Target, an IS200/IS605 family transposase from Muribaculaceae: MSKVNALFHIVFATKDRRPFLLDTFREDLHKVINDIIISKKSRLHSINSVTDHLHMLVDLNPTVSISELIAAVKACAHNWMKTDSRAALFNGWCSGYYACSCSPSHKTSIETYILRQTEHHAIHLFDKEIQKMCDVWNLSYHPEDLK

Starting design, a minibinder of 89 residues: GPLEQLDILRKAAVEIAKWQILRLEVTLEDIDELIKEKREGKGKLSNKEFVKQYKELAEKFPETIEMTIEIMPRIAKMALKALEEMAKQ

Predicted structure:
């Protein structure tokens, strides 16, 4: 039996960083996203969102590409929001994403980080957060990449 | 119904207003830290890099205000439509 670890920390934002991921529907949105991830034979370990971006930690099925998973989440979540009057302001997701593989030894710290996204200091400037993560992996980041 | 929609819109407006205040507040904290770094950093932060970072932070003010000016009238218009619907019932 093949042994695969494909754990990804995934982040993407609302189109133009609009504050449209509102508290009134956020928990239901997370449940919808969980179902989408399951339909892609993958497992959602942790999810949280603030008004303008979303974090998740996903065990990706090795038969599914990261781009396929994220495209499905964005498209299906948006379609669900079109059917819910609480999400009437939502106008789409940015076209890009951040995704980085993580070791099992870092899983708990990343889950804690994701859980704390709603704390005041944790929502400290999205661009700085992404820049720091990209720097760790020597990925170039320009603010327009996730807008 | 229309009463439920008005409640949803009220909550949205409150949350977005709080988002605006928080975003500006965090930006001001970042500017304060940048100025402190320039004053206390013994030349580690060049004038050129300071100006670049300050401009990036300062752009958050008009950006945030423009978003709010775009969004709040939309919420008000949606609320007026819900009131019009209620008046017909």
């Amino acid at each position: 039996m093949s042994k695969v670890n494909a754990l990804f920390h995934i982040v993407f934002a609302t189109k133009d960083r609009r504050p449209f991921l509102l508290d009134t529907f956020r928990e239901d949105l997370h449940k919808v996203i969980n179902d989408i991830i399951i339909s892609k034979k993958s497992r959602l370990h942790s999810i949280n969102s603030v008004t303008d971006h979303l974090h998740m930690l996903v065990d990706l099925n090795p038969t599914v590409s990261i781009s396929e998973l994220i495209a499905a989440v964005k498209a299906c979540a948006h379609n669900w929001m079109k059917t819910d009057s609480r999400a009437a302001l939502f106008n789409g997701w940015c076209s890009g994403y951040y995704a980085c593989s993580c070791s099992p030894s870092h899983k708990t710290s990343i889950e804690t980080y994701i859980l704390r996204q709603t704390e005041h200091h944790a929502i400290h400037l999205f661009d700085k957060e992404i820049q720091k993560m990209c720097d760790v992996w020597n990925l170039s980041y320009h603010p327009e990449d996730l807008k | 119904g229309p009463l439920e929609q008005l409640d949803i819109l009220r909550k949205a407006a409150v949350e977005i207003a709080k988002w605006q205040i928080l975003r500006l507040e965090v930006t001001l904290e970042d500017i304060d830290e940048l100025i402190k770094e320039k004053r206390e950093g013994k030349g580690k932060l060049s004038n050129k890099e300071f100006v670049k970072q300050y401009k990036e932070l300062a752009e958050k003010f008009p950006e945030t205000i423009e978003m709010t000016i775009e969004i709040m009238p939309r919420i008000a218009k949606m609320a007026l439509k819900a009131l019009e619907e209620m008046a017909k019932q």

The site lay mostly on target loops, notably Asp16 to Thr24, with further patches around Thr51, Arg86 to Leu89, and Ile123 to Lys128. The binder faced it with two helices. All structures were modeled, and every binding outcome is a prediction from a computed interface score, not a measurement.

Trial 1 was E15Q. Glu15, on the first helix, lay against target Leu22, Asp23 and Thr51, hydrogen-bonded to the Asp23 backbone and formed a salt bridge with Arg26. The mutant was predicted to bind better and became the best design so far. Gln15 gave up the salt bridge, kept the rest and added a hydrogen bond to the Asp23 side chain. A neutral amide probably suited this acidic neighbor better than a second negative charge did.

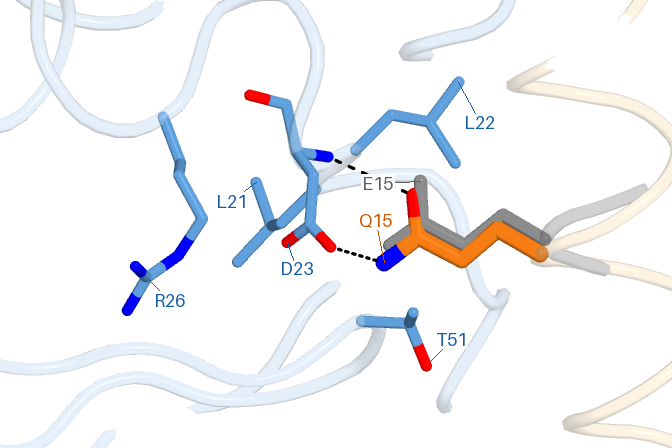
E15Q beside target Leu21, Leu22, Asp23, Arg26 and Thr51, with the old side chain gray, the new one orange and target residues blue. Here and below, any dashes link polar atoms that lie close in one sampled model; the description keeps to bonds found in a majority of the models.

Trial 2 combined I16Q/R23H. Ile16 rested on target Pro19 and Leu22, while Arg23 only grazed target Ile123. The predicted effect was strongly negative. No reliable binding arrangement emerged, so new contacts could not be read. A polar amide on that hydrophobic patch was a plausible cause, although neither mutation was tested alone.

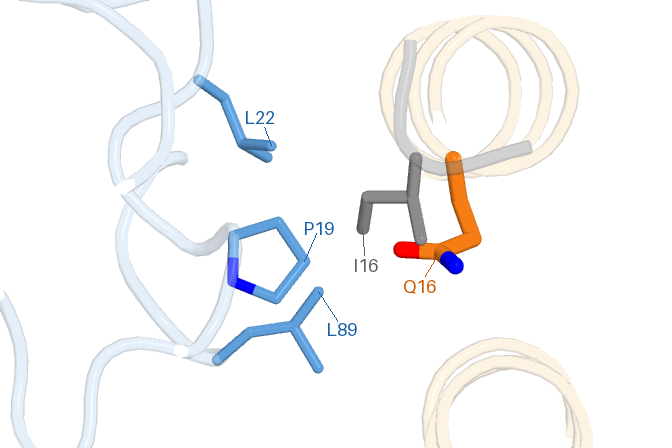
I16Q with target Pro19, Leu22 and Leu89.

Trial 3 made Q15E/W19Y. Gln15 was hydrogen-bonded to target Asp23, and Trp19 lay against target Pro19, Glu119 and Ile123. Predicted binding was essentially unchanged, and the pair was not kept. Glu15 exchanged the side-chain hydrogen bond for the Arg26 salt bridge. Tyr19 retained tryptophan's partners, reached target Thr51 and hydrogen-bonded to Asp52, which may have offset the return to glutamate.

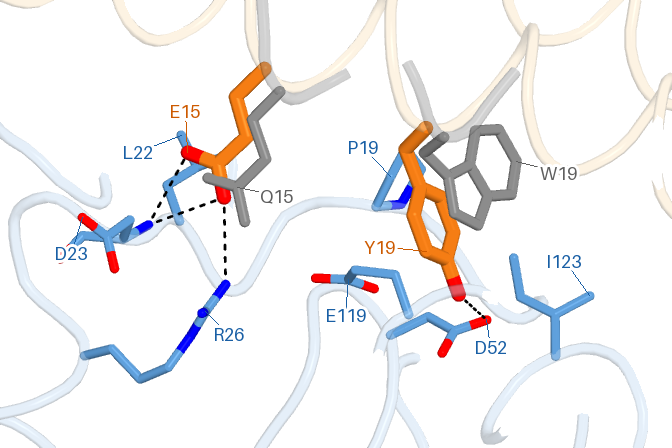
Q15E/W19Y among target Pro19, Leu22, Asp23, Arg26, Asp52, Glu119 and Ile123.

In trial 4, D30E/R74E, the replaced Asp30 had brushed target His124, and Arg74, on the second helix, had leaned on target Leu89. By the score, the variant was level with the best design so far and was set aside. The longer Glu30 settled against His124 while Glu74 nearly lost Leu89, so a small gain and loss may have canceled.

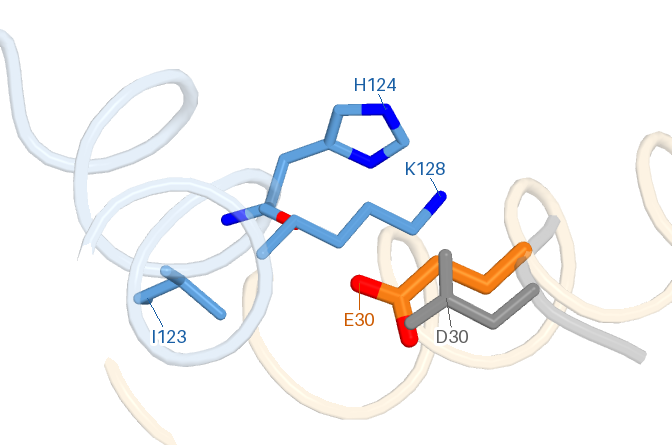
D30E near target Ile123, His124 and Lys128.

Trial 5 introduced W19E/M67R. Trp19 covered target Pro19, Glu119 and Ile123, and Met67 lay along target Arg18. The result was far inferior by the score. Glu19 hydrogen-bonded to Thr51 but abandoned the ring's contacts. Arg67 reached Arg17 and the Asp16 backbone, yet brought positive charge close to Arg18. Lost nonpolar packing and repulsion could both have contributed.

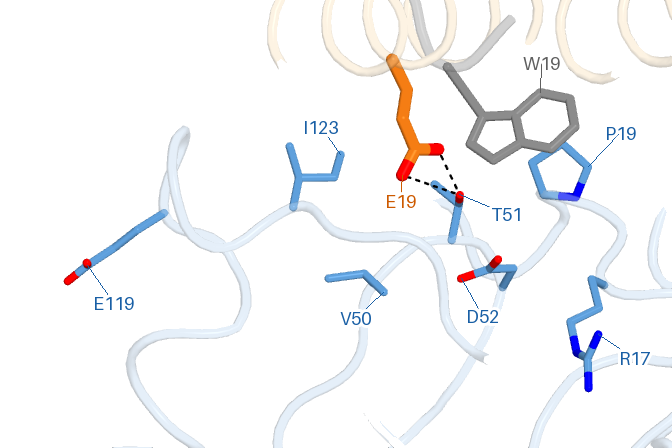
W19E with target Arg17, Pro19, Val50, Thr51, Asp52, Glu119 and Ile123.

Trial 6 was L22N/I71Y. Binder Leu22 touched target Glu119, His120 and Ile123, and Ile71 sat on target Pro19 and Phe20. This design was predicted to bind worse. Asn22 only skimmed target His121 and Ala122, and Tyr71 kept Phe20 but lost Pro19. Both positions shed packing, which probably outweighed new hydrogen bonds elsewhere.

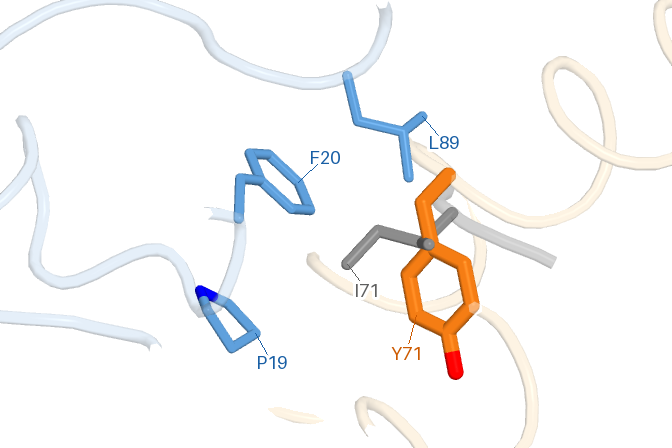
I71Y beside target Pro19, Phe20 and Leu89.

Trial 7 paired I8Q/E29K. Ile8 lay against target Arg86, and Glu29 had no lasting partner on the target. The predicted effect was negligible, and neither mutation was retained. Gln8 still met Arg86, and Lys29 stayed clear, suggesting that the Arg86 contact did not require a hydrophobic side chain.

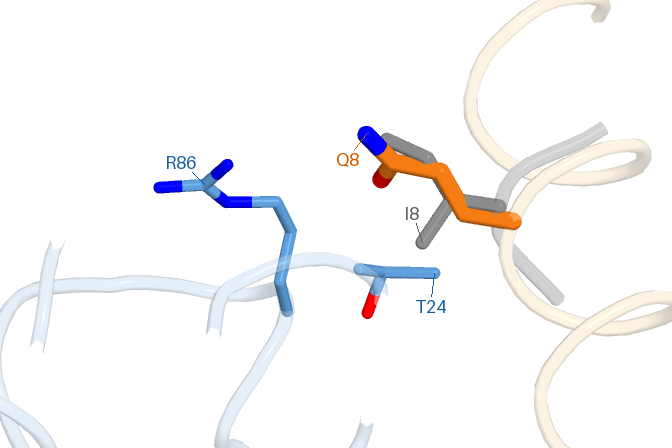
I8Q with target Thr24 and Arg86.

Trial 8, A82V, altered a second-helix residue outside the interface. The score hardly moved, and alanine stayed. Val82 did not reach the target either, which probably explained the indifference.

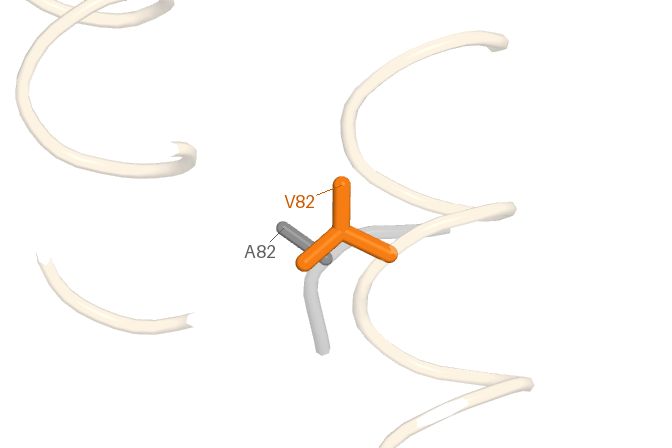
A82V, with no target residue near enough to draw.

Trial 9 made D30N, at the aspartate that brushed target His124. The mutant was predicted to bind about equally well and was not adopted. Asn30 hydrogen-bonded to His124, and binder Glu33 formed a salt bridge with target Lys128. As in trial 4, extra contact at this edge apparently counted for little.

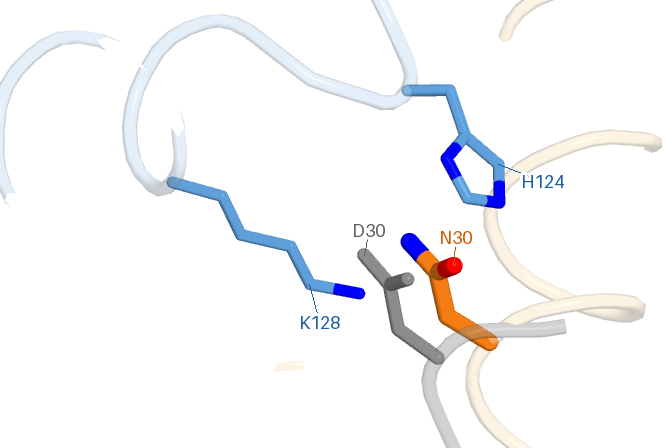
D30N near target His124 and Lys128.

Trial 10 combined V51E/A76V, both on the second helix and neither in steady contact with the target. The variant was superior by the score, and both mutations were carried forward. The new side chains also stayed off the target, but Gln15 gained hydrogen bonds to target Thr51 and the Leu21 backbone, and Trp19 met Thr51. The binder may have seated itself differently, though the contacts did not show why.

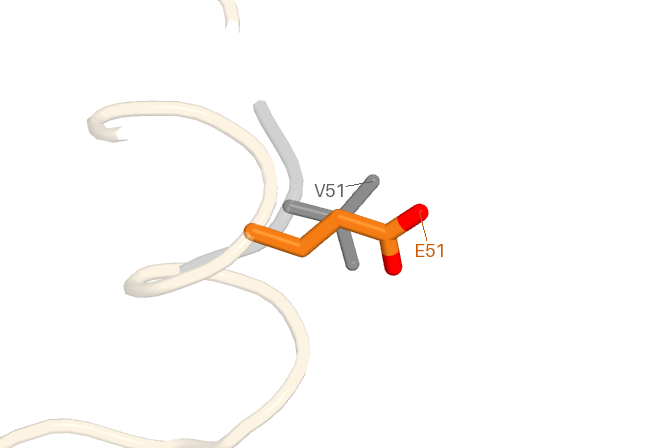
V51E, with no target residue close enough to show.

Trial 11 was R39K, at a first-helix position away from the target. It left predicted binding much as it was and was dropped. Lys39 preserved the charge and likewise found no target partner.

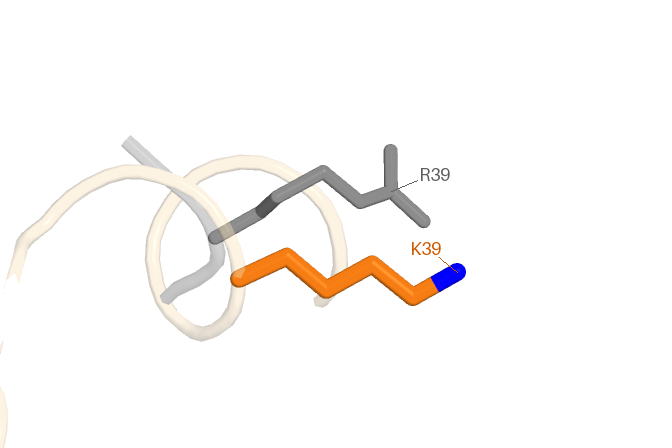
R39K, with no target residue within drawing range.

Trial 12 introduced A58L/P62E, replacing second-helix residues that made no persistent target contact. The predicted effect was positive, and this became the best design so far. Neither new residue engaged the target. Elsewhere, Trp19 reached target Val50 and binder Arg23 hydrogen-bonded to the target's Arg17 backbone, while contacts with target His124 and Ala88 were lost. Removing a helical proline or adding leucine packing might have adjusted the scaffold, but the mutations were not separated.

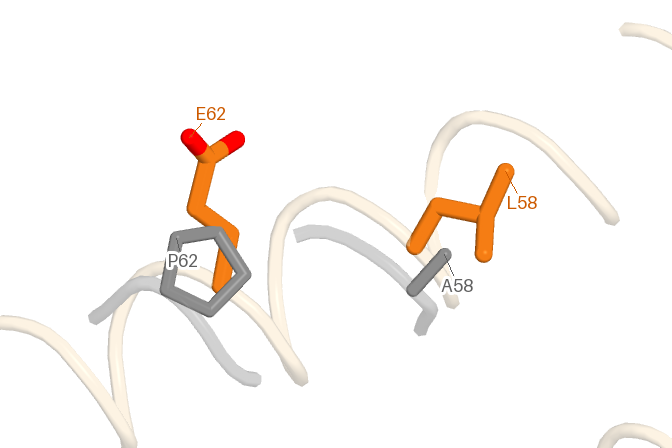
A58L/P62E, with no target residue near enough to appear.

In trial 13, K60Y/M78A, the old Lys60 had only just reached target Asp127, and Met78 had rested on target Leu89. Binding was predicted to be worse. Tyr60 found target Leu125, but Ala78 made no steady contact, and binder Ala12 came off target Leu22. The new aromatic contact perhaps failed to repay the lost nonpolar packing.

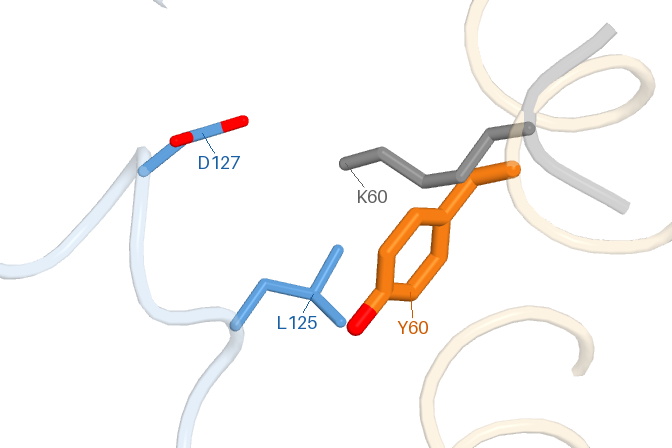
K60Y beside target Leu125 and Asp127.

Trial 14 tested Q15E/R74E. Gln15 by then hydrogen-bonded to target Thr51 and the Leu21 and Asp23 backbones, while Arg74 sat near the like-charged target Arg18. The pair was inferior by the score. Glu15 recovered the Arg26 salt bridge but lost the bonds to Leu21 and Thr51, and Glu74 made only glancing contact with Leu89. Given trials 1 and 4, losing glutamine was the likelier cause, with no tyrosine at position 19 to compensate as it may have in trial 3.

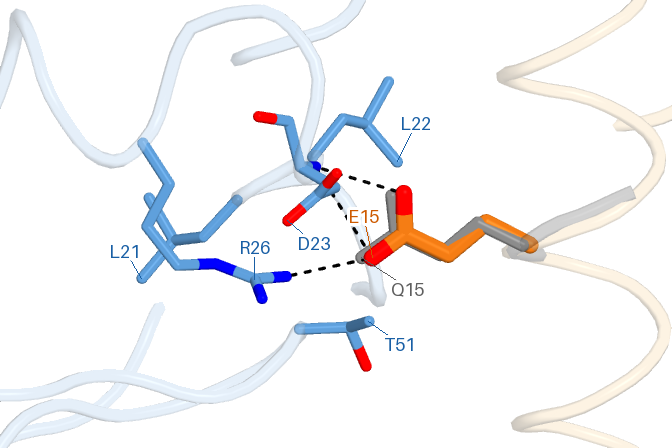
Q15E with target Leu21, Leu22, Asp23, Arg26 and Thr51.

Trial 15 made A12L/V26L. Ala12 touched target Leu22, and Val26 had no stable target contact. The mutant was predicted to bind much worse. Leu12 still met target Leu22, and Leu26 reached target His120, Ile123 and His124. However, Gln15 lost its bond to Thr51, Ile16 left target Leu22, and Trp19 left Val50. The added bulk, at one position or both, may have levered the first helix off its central contacts.

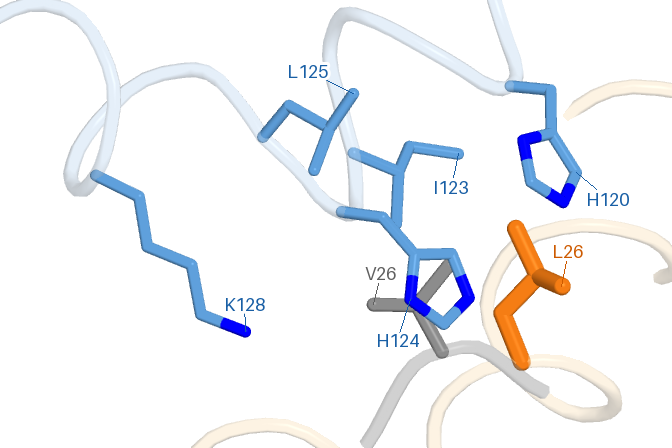
V26L among target His120, Ile123, His124, Leu125 and Lys128.

Trial 16 was L22M, at the binder leucine lying on target Ile123. The score showed no real difference, and leucine was retained. Met22 made the same contact, as might be expected of a similarly sized nonpolar side chain.

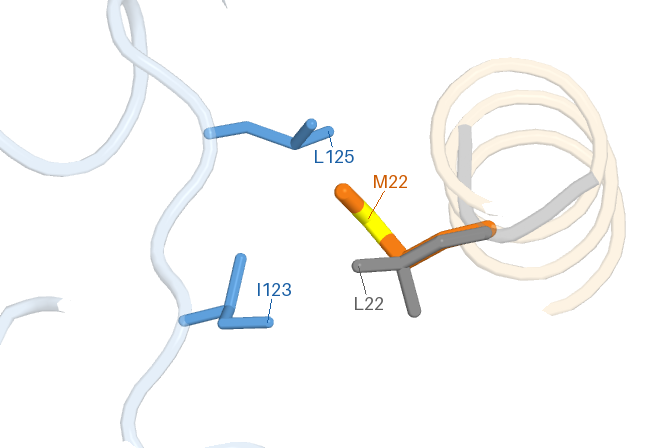
L22M near target Ile123 and Leu125.

The best design overall came from trial 12 and carried E15Q/V51E/A58L/P62E/A76V. It was predicted to bind far better than the start, with a confidently modeled interface.

Final sequence: GPLEQLDILRKAAVQIAKWQILRLEVTLEDIDELIKEKREGKGKLSNKEFEKQYKELLEKFEETIEMTIEIMPRIVKMALKALEEMAKQ

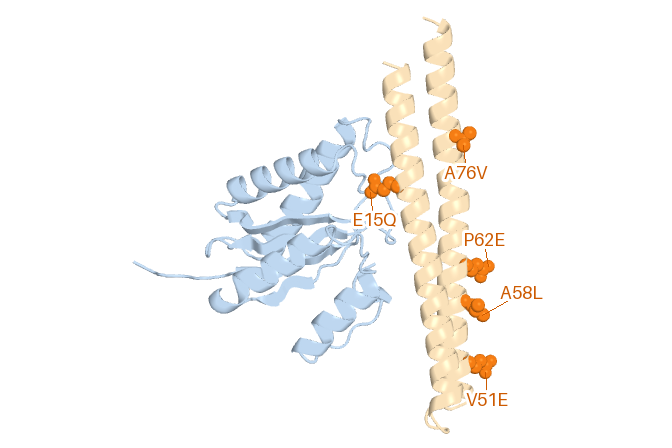
The final complex, with the target pale blue, the binder pale orange and side chains that differ from the start shown as orange spheres.

For this target, the predictions favored nonpolar cover over its Pro19, Phe20 and Leu22, supplied by binder Ala12, Ile16, Ile71 and an aromatic ring at position 19. Beside this core they favored neutral Gln15, bonding to target Thr51 and the loop backbone. Leucine or methionine at binder position 22 suited target Ile123, Met67 lay along target Arg18, and Ile75 and Met78 covered target Leu89. The final model also held salt bridges from binder Arg23, Asp30 and Glu70 to target Asp52, Lys128 and Arg18, respectively, though their individual worth was not established.

The predictions argued against polar replacements for the nonpolar contacts at binder positions 16, 19 and 22, tyrosine at 71, positive charge at 67, shortening Met78, and extra bulk at 12 and 26. Each of those cautions came from a paired mutation, so individual blame remained uncertain. Positions 8 and 30 appeared tolerant, and second-helix positions away from the target were worth varying, since some changes there improved predicted binding without touching it.